User: A methionine on one of the target's helices lies amid the site covered by this 75-residue minibinder. The target is UPF0102 protein DBY42_05730, from Bacillota.

Target sequence: MDNQSKGKRGEALAEAYLVEHGYWILARRYRCQRGENDLIAQRGNTLCFCEVKARSGLRYGSGAEAVTRTKRVAATQAAMHYLMEHPHQGPLRFDVLEVDLSTGQVRHIPSAFEAVLD

Starting binder: MITLEELIAENQALSKEYLAKEKDGSNLSKVRKDARELLKEAKELKKANEESPDYDPKAELMIKRSIVILKRIIS

Co-folded model of the target and the binder:
Amino acid sequence: MDNQSKGKRGEALAEAYLVEHGYWILARRYRCQRGENDLIAQRGNTLCFCEVKARSGLRYGSGAEAVTRTKRVAATQAAMHYLMEHPHQGPLRFDVLEVDLSTGQVRHIPSAFEAVLD
Amino acid sequence: MITLEELIAENQALSKEYLAKEKDGSNLSKVRKDARELLKEAKELKKANEESPDYDPKAELMIKRSIVILKRIIS
């Protein structure tokens, strides 16, 4: 399975996981000129900008350590553009969803990284 | 000095105006000028909150969020 197919399958599994856990999916593959978010979801008053990491086998490690500064900047830029279109005054969160494609299991890492606001 | 509630409301109004003008190709000079003025007020509010004996970390986050959005409008 190539990386593009793994990415799409991983995002579908992550989305299903979030829906099962009470999240509303607000956007998929949200992109702007300066960045992107794989999924945007909300539960209660918390707006979550999600990065999906699909893997074909067993892995461990922190999602925060795996997200480069460049990706954190891009995710923040897309999140801020989303807020210009859809104002939200509640908490924001940047999450990672790790998907094991061999089992279909999803590991949700809430608050995997902080927005890059400077 | 601007209040946090006013900053949020004015930022939302400017963001709406910016997106509408960008979409239809209208001139952005006025909205950018207004954003630069609001940015000055946001920075004053940020400094006042940082120096306050009643420092509010939620307010700090909301001011920083507003500043990032305003800088995007200006650029």
């Amino acid at each position: 399975m190539d990386n593009q197919s793994k990415g799409k399958r991983g995002e579908a599994l992550a989305e299903a996981y979030l829906v099962e856990h009470g999240y509303w999916i607000l956007a998929r593959r949200y992109r702007c000129q300066r960045g992107e978010n794989d999924l945007i979801a909300q539960r209660g008053n918390t707006l979550c900008f999600c990065e999906v990491k699909a893997r074909s086998g067993l892995r461990y490690g922190s999602g925060a350590e795996a997200v480069t500064r460049t990706k954190r900047v891009a995710a923040t830029q897309a999140a801020m553009h989303y807020l210009m279109e859809h104002p939200h005054q509640g908490p924001l969160r940047f999450d990672v969803l790790e998907v094991d494609l061999s089992t279909g299991q999803v590991r949700h890492i809430p608050s995997a990284f902080e927005a890059v606001l400077d | 000095m601007i209040t946090l509630e006013e900053l949020i409301a004015e930022n939302q109004a400017l963001s709406k105006e910016y997106l509408a003008k960008e979409k239809d190709g209208s001139n952005l000079s006025k909205v950018r000028k207004d954003a630069r003025e609001l940015l000055k007020e946001a920075k004053e509010l940020k400094k006042a909150n940082e120096e306050s004996p009643d420092y509010d970390p939620k307010a700090e986050l909301m001011i920083k969020r507003s500043i990032v959005i305003l800088k995007r409008i200006i650029s």

How do they meet?

Advisor: That methionine is the target's Met84, and the binder's first and third helices both rest against it. The first also reaches target Glu85, Pro87 and Gln89, while the third runs past target Met80, Leu92 and Leu117 toward Arg34. All structures and binding changes here are computed predictions, with no laboratory measurement behind them. Each mutant is made from the best design so far, the incumbent, and compared with it.

User: The binder's terminal Ser75 hydrogen-bonds to target Arg34. Suppose Ser75Asp were present. Would this be a poorer binder?

Advisor: No, it is predicted to be about as good as before. Aspartate forms a salt bridge with Arg34, but at a chain end, where water probably competes, that may be worth little more than the hydrogen bond. The starting design stays.

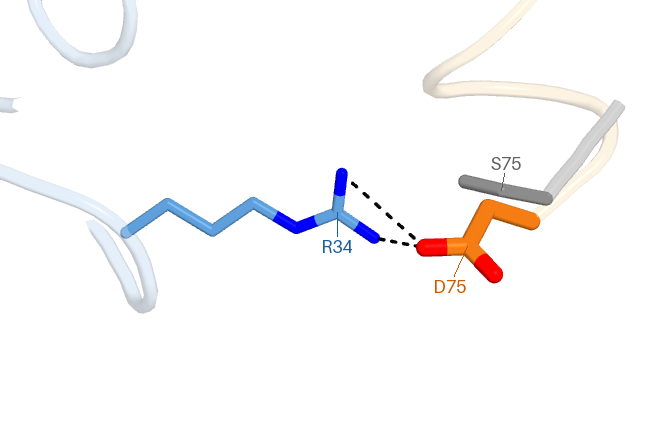
Ser75Asp beside target Arg34, with the old side chain gray, the new one orange and the target's residues blue. The close-ups each come from a single predicted structure, whose polar contacts are dashed; some don't hold up in repeat predictions, and the text doesn't count them.

User: Leu19, in the binder's first helix, lies against target Met84 and Glu85. Does Leu19Met compromise binding?

Advisor: Yes, predicted binding suffers, so leucine stays. The mutant cannot be placed reliably on the target, leaving its contacts unknown. Perhaps flexible methionine fills this spot less snugly than leucine.

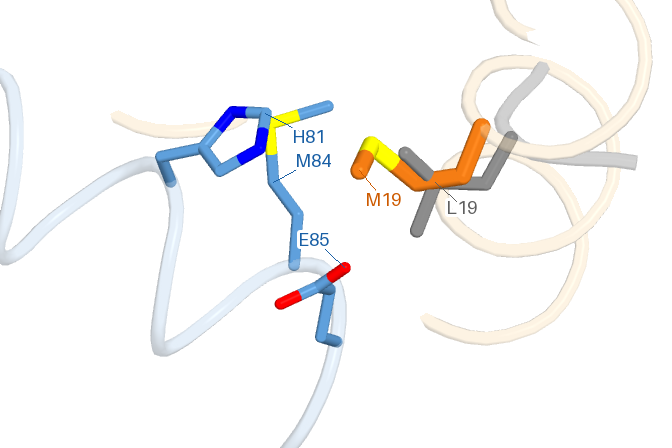
Leu19Met with target His81, Met84 and Glu85.

User: Arg72, in the binder's third helix, hydrogen-bonds to target Gln77 and His81, leans on that histidine and sits near Arg34. How does Arg72Ile stack up against the incumbent?

Advisor: Far ahead in the predictions, and it becomes the incumbent. Isoleucine gives up the hydrogen bonds and settles against target Met80. Meanwhile binder Arg65 gains target Leu117, losing Leu83 and a hydrogen bond to the His88 backbone. The likely benefit is relief of the repulsion between two arginines, together with a nonpolar partner for Met80.

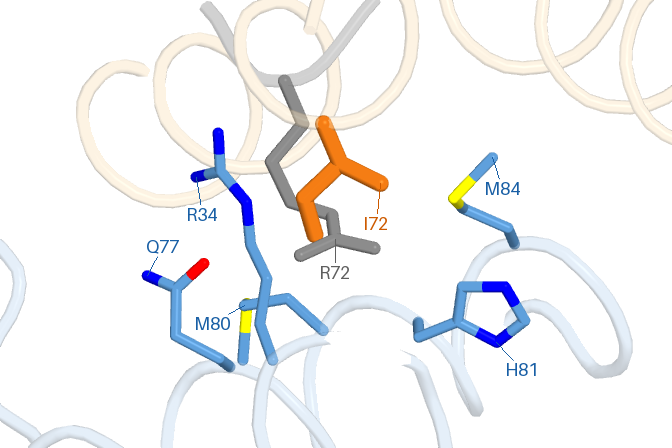
Arg72Ile with target Arg34, Gln77, Met80, His81 and Met84.

User: Lys64, also in the third helix, touches target Leu117. Would Lys64Asn make a poorer binder?

Advisor: Yes, a poorer one is predicted, and lysine is kept. Asparagine still meets Leu117, but binder Arg65 leaves that residue and returns to target Leu83 and the His88 backbone. Asparagine's shorter reach and weaker preference for helices may both contribute.

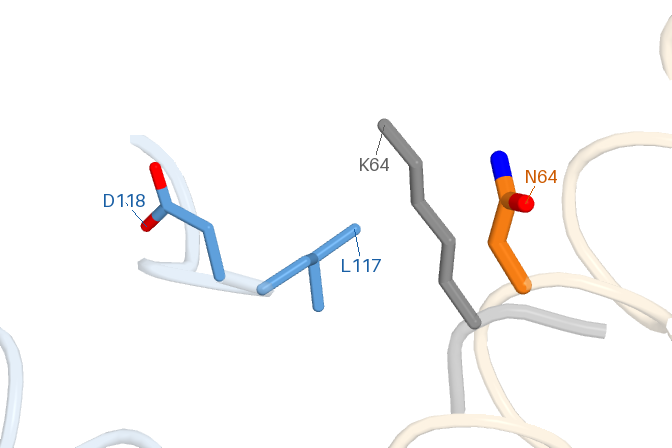
Lys64Asn with target Leu117 and Asp118.

User: Its neighbour Arg65 lies against target Met80, Leu92 and Leu117. Does Arg65Phe compromise binding?

Advisor: Yes, severely, according to the prediction. Phenylalanine touches the same residues, so the contacts alone do not explain the loss. Nonpolar surroundings are evidently no guarantee that an aromatic ring will suit.

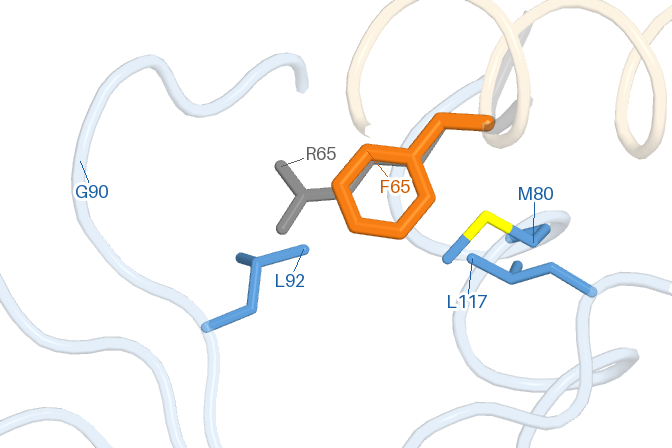
Arg65Phe with target Met80, Gly90, Leu92 and Leu117.

User: On that same helix, Leu61 grazes target Leu117, and Ile69 nestles against target Met80 and Met84. How does Leu61Met with Ile69Trp compare?

Advisor: Its predicted binding is far behind the incumbent's, and no dependable bound arrangement emerges. Tryptophan may be too bulky for the space beside the methionines, though the two mutations cannot be judged separately.

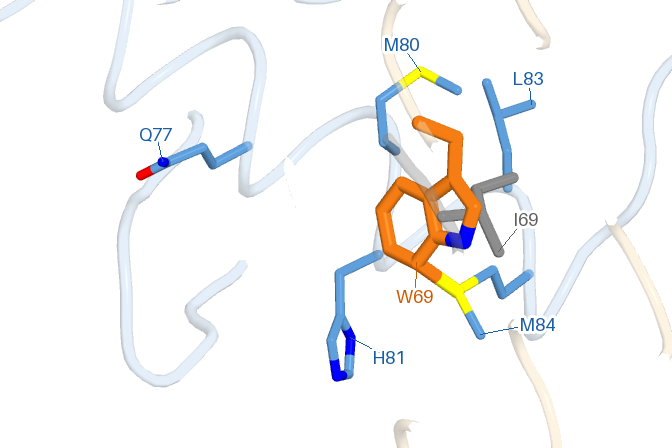
Ile69Trp with nearby target residues, including Met80 and Met84.

User: Gln12, in the first helix, rests on target Pro87. Suppose it carried Gln12Leu. Would the binder be poorer?

Advisor: Yes, it is expected to be much poorer. Leucine keeps the Pro87 contact, while binder Arg65 loses target Leu117. That small change hardly accounts for the drop, although a polar side chain may simply suit the edge of this target loop better.

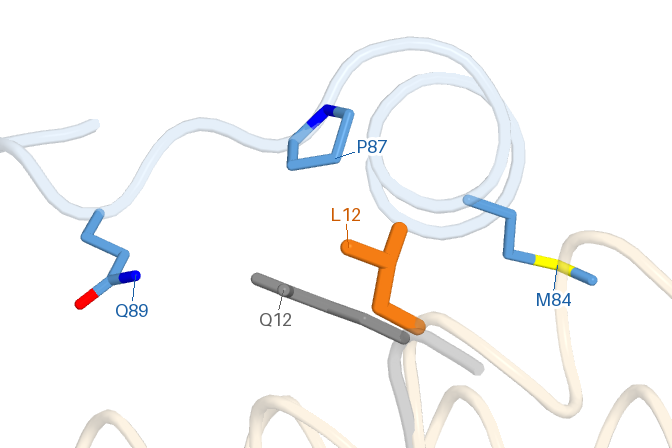
Gln12Leu with target Met84, Pro87 and Gln89.

User: The incumbent still has Ser75 hydrogen-bonded to target Arg34. Does Ser75Asn compromise binding?

Advisor: No, it roughly matches the incumbent in predicted binding, without replacing it. Asparagine only brushes Arg34, which suggests that serine's hydrogen bond contributes little.

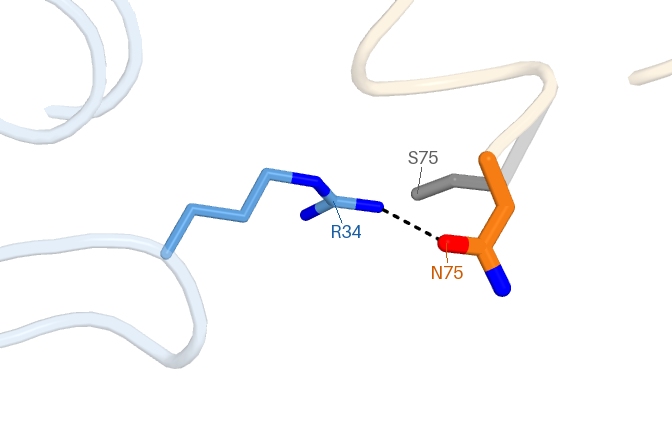
Ser75Asn with target Arg34.

User: How does Arg65Lys stack up, given that the binder's arginine lies along target Met80, Leu92 and Leu117?

Advisor: Far behind, as modelled. Lysine preserves both the charge and those contacts, so neither seems sufficient. The side chain's precise shape or hydrogen-bonding geometry may matter.

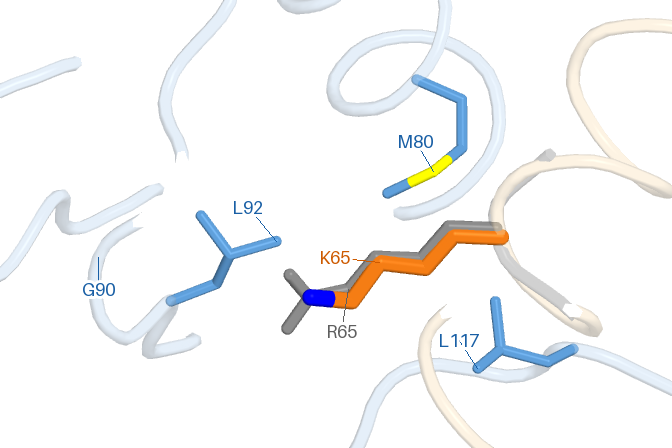
Arg65Lys with target Met80, Gly90, Leu92 and Leu117.

User: Tyr18, in the first helix, covers target Met84, while Lys71, in the third, has no lasting target contact. Would Tyr18Arg with Lys71Pro make a poorer binder?

Advisor: Yes, a far poorer one by prediction, with no trustworthy placement on the target. Arginine would bring a charge next to the methionine, and proline tends to break helices because it lacks a backbone amide hydrogen. Either could be responsible.

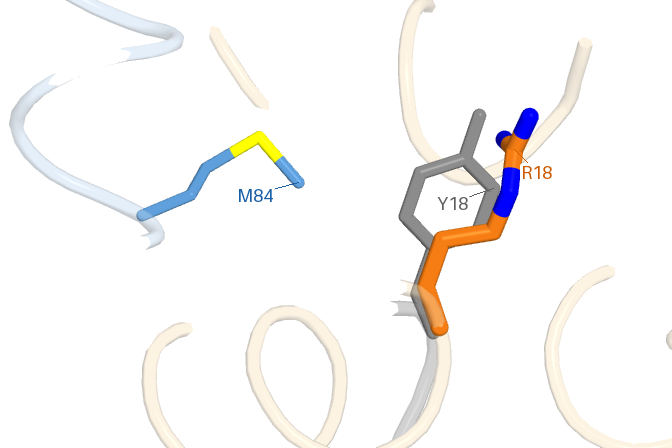
Tyr18Arg laid onto the earlier design's pose, with target Met84.

User: Binder Ser15, in the first helix, touches target Met84, and binder Leu19 meets both Met84 and Glu85. Does Ser15Arg with Leu19Val compromise binding?

Advisor: Yes, the computed loss is large, and the binder's position becomes uncertain. Arginine may crowd a spot suited to a small residue, and valine may fall short of leucine's reach, but neither is tested alone.

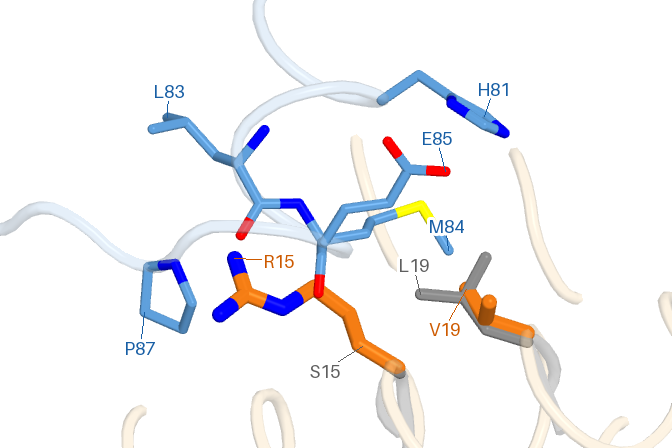
Ser15Arg and Leu19Val laid onto the earlier design's pose, near target Met84, Glu85 and Pro87.

User: Binder Lys64 and Arg65 share target Leu117, with the arginine also on Met80 and Leu92. Where does Lys64Ile with Arg65Lys stand?

Advisor: Far behind the incumbent in predicted binding. Isoleucine holds on to Leu117, but the new lysine keeps only Leu92. Arg65Lys is very costly by itself, so it could explain this result, and Lys64Ile does not rescue it.

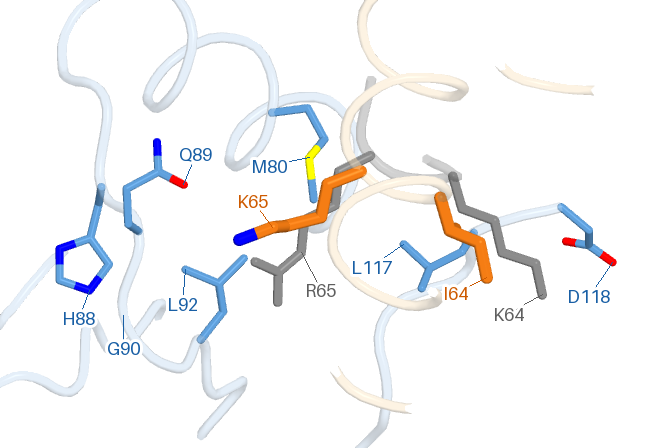
Lys64Ile and Arg65Lys with target residues including Met80, Leu92 and Leu117.

User: Binder Gln12 sits on target Pro87, and binder Ile69 on target Met80 and Met84. Suppose Gln12Trp and Ile69Phe were present. Would binding be poorer?

Advisor: Yes, much poorer in the prediction, which yields no reliable complex. Both mutations put large rings where the surfaces already meet, so crowding is plausible, though it cannot be pinned on either.

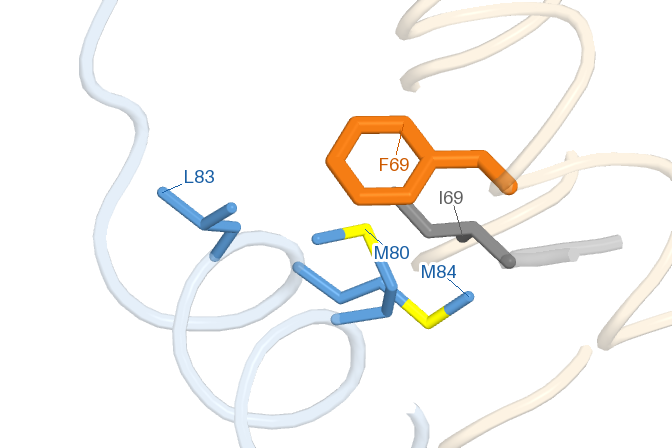
Ile69Phe with target Met80, Leu83 and Met84.

User: Met62, in the third helix, contacts target Gln89, and binder Ser75 has its hydrogen bond to target Arg34. Does Met62Leu with Ser75Asp compromise binding?

Advisor: No, it is a predicted improvement, and both mutations join Arg72Ile in the new incumbent. Leucine keeps the Gln89 contact, and aspartate forms a salt bridge with Arg34. Binder Ile8 picks up Gln89, as in the starting design, and binder Arg65 gains a hydrogen bond to the backbone of target Gly90. Ser75Asp alone makes little difference while Arg72 is present, so the gain could come from leucine, from the salt bridge in its new surroundings, or from both.

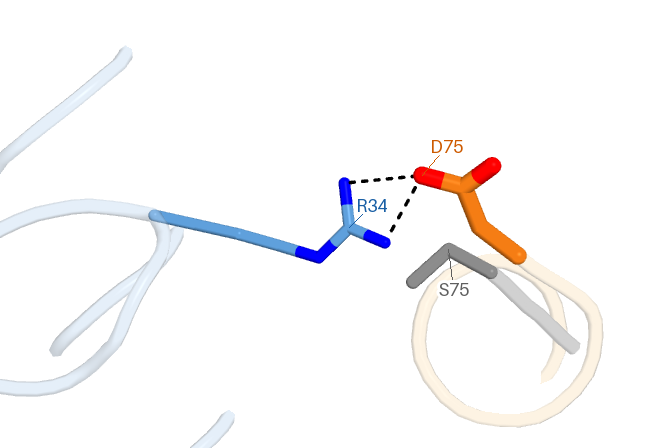
Ser75Asp with target Arg34.

User: Binder Arg65 now touches target Met80 and Leu92 and bonds to Gly90, while Glu60, on the same binder helix, makes no consistent contact. How does Glu60Gln with Arg65Tyr stack up?

Advisor: It is predicted to fall far behind. The glutamine stays clear of the target, but the binder docks differently, with tyrosine against target Thr76, Met80, Leu83, Leu92 and Phe94. Given the phenylalanine result, the ring is the likelier culprit, though it is not isolated here. Touching more residues need not mean a better interface.

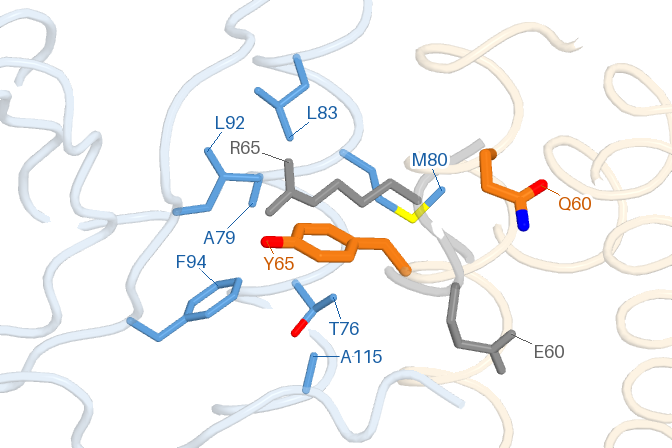
Glu60Gln and Arg65Tyr with target residues including Thr76, Met80, Leu83, Leu92 and Phe94.

User: Binder Leu62 meets target Gln89, and binder Asp75 pairs with target Arg34. Would Leu62Gln with Asp75Ala give a poorer binder?

Advisor: Yes, modelled binding is weaker. Glutamine only skims Gln89, and alanine scarcely reaches Arg34. Looser packing, the missing salt bridge or both probably account for it.

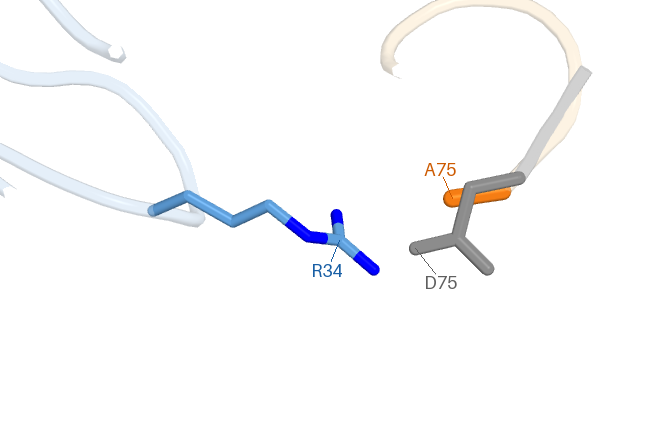
Asp75Ala with target Arg34.

User: Does Tyr18Asp, replacing the binder's ring on target Met84, compromise binding?

Advisor: Yes, predicted binding falls sharply, and the mutant finds no convincing position. A short, charged side chain is presumably a poor substitute for an aromatic face against methionine's sulfur and carbons.

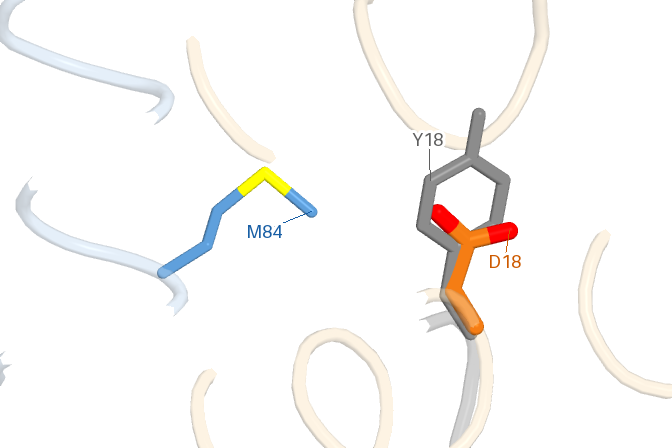
Tyr18Asp laid onto the earlier design's pose, with target Met84.

User: Binder Leu19 still spans target Met84 and Glu85. How does Leu19Tyr fare against the incumbent?

Advisor: It trails far behind in the predictions. Tyrosine lies against Glu85 and hydrogen-bonds to it, but loses Met84. Together with Leu19Met, this suggests that leucine's particular fit on Met84 is worth more than an added polar bond.

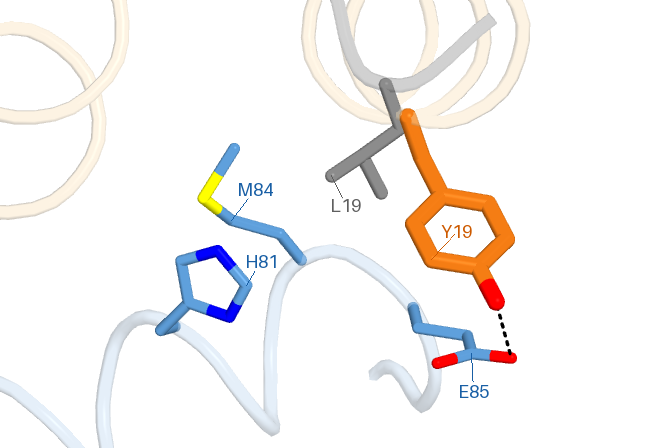
Leu19Tyr with target His81, Met84 and Glu85.

User: Binder Tyr18 rests on target Met84, and binder Arg65 engages target Met80, Leu92 and Gly90. Suppose Tyr18Phe and Arg65Gln were present. Would the binder be poorer?

Advisor: No, it is expected to be about as good, and the incumbent stays. Phenylalanine keeps Met84, while glutamine touches target Met80 and Leu117 without the backbone bond. Binder Ile72 gains Met84, and binder Leu62 loses target Gln89. The tyrosine hydroxyl and the arginine charge both appear dispensable, although one mutation could be offsetting the other.

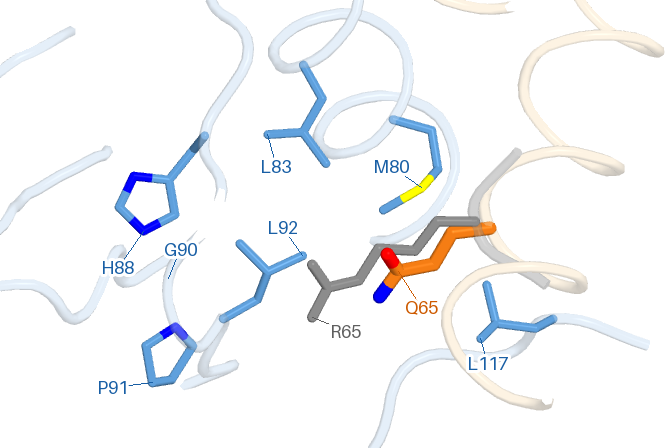
Arg65Gln with target residues including Met80, Gly90, Leu92 and Leu117.

User: Which design is best overall?

Advisor: The one carrying Met62Leu, Arg72Ile and Ser75Asp. It is predicted to bind far better than the start, with a confidently modelled interface.

Final binder: MITLEELIAENQALSKEYLAKEKDGSNLSKVRKDARELLKEAKELKKANEESPDYDPKAELLIKRSIVILKIIID

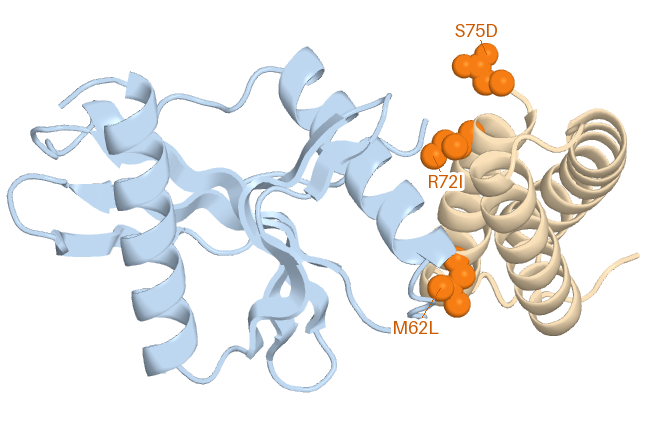
The whole final complex, with the target pale blue, the binder pale orange and the side chains that differ from the start as orange spheres.

User: What does this target want from a binder?

Advisor: The predictions favor a close, mostly nonpolar fit around target Met80 and Met84. The binder supplies it with small Ser15, an aromatic ring at position 18, Leu19, and the branched Val68, Ile69 and Ile73. Near target Arg34 they strongly favor isoleucine over arginine at binder position 72, and in the final design that isoleucine rests against Arg34 itself. Binder position 75 is tolerant, with aspartate favored in combination with Leu62.

Along the target's loops, the favored design keeps Gln12 on target Pro87, Ile8 and Leu62 on target Gln89, and Lys64 on target Leu117. Binder position 65 suits arginine, or glutamine when paired with Phe18, while lysine and aromatic rings fare badly.

The predictions also argue against charge at binder position 18, replacements for Leu19, leucine at 12 and asparagine at 64. Large rings at 12 or 69, arginine at 15 and proline in the third helix look best avoided too, though that evidence comes only from paired mutations.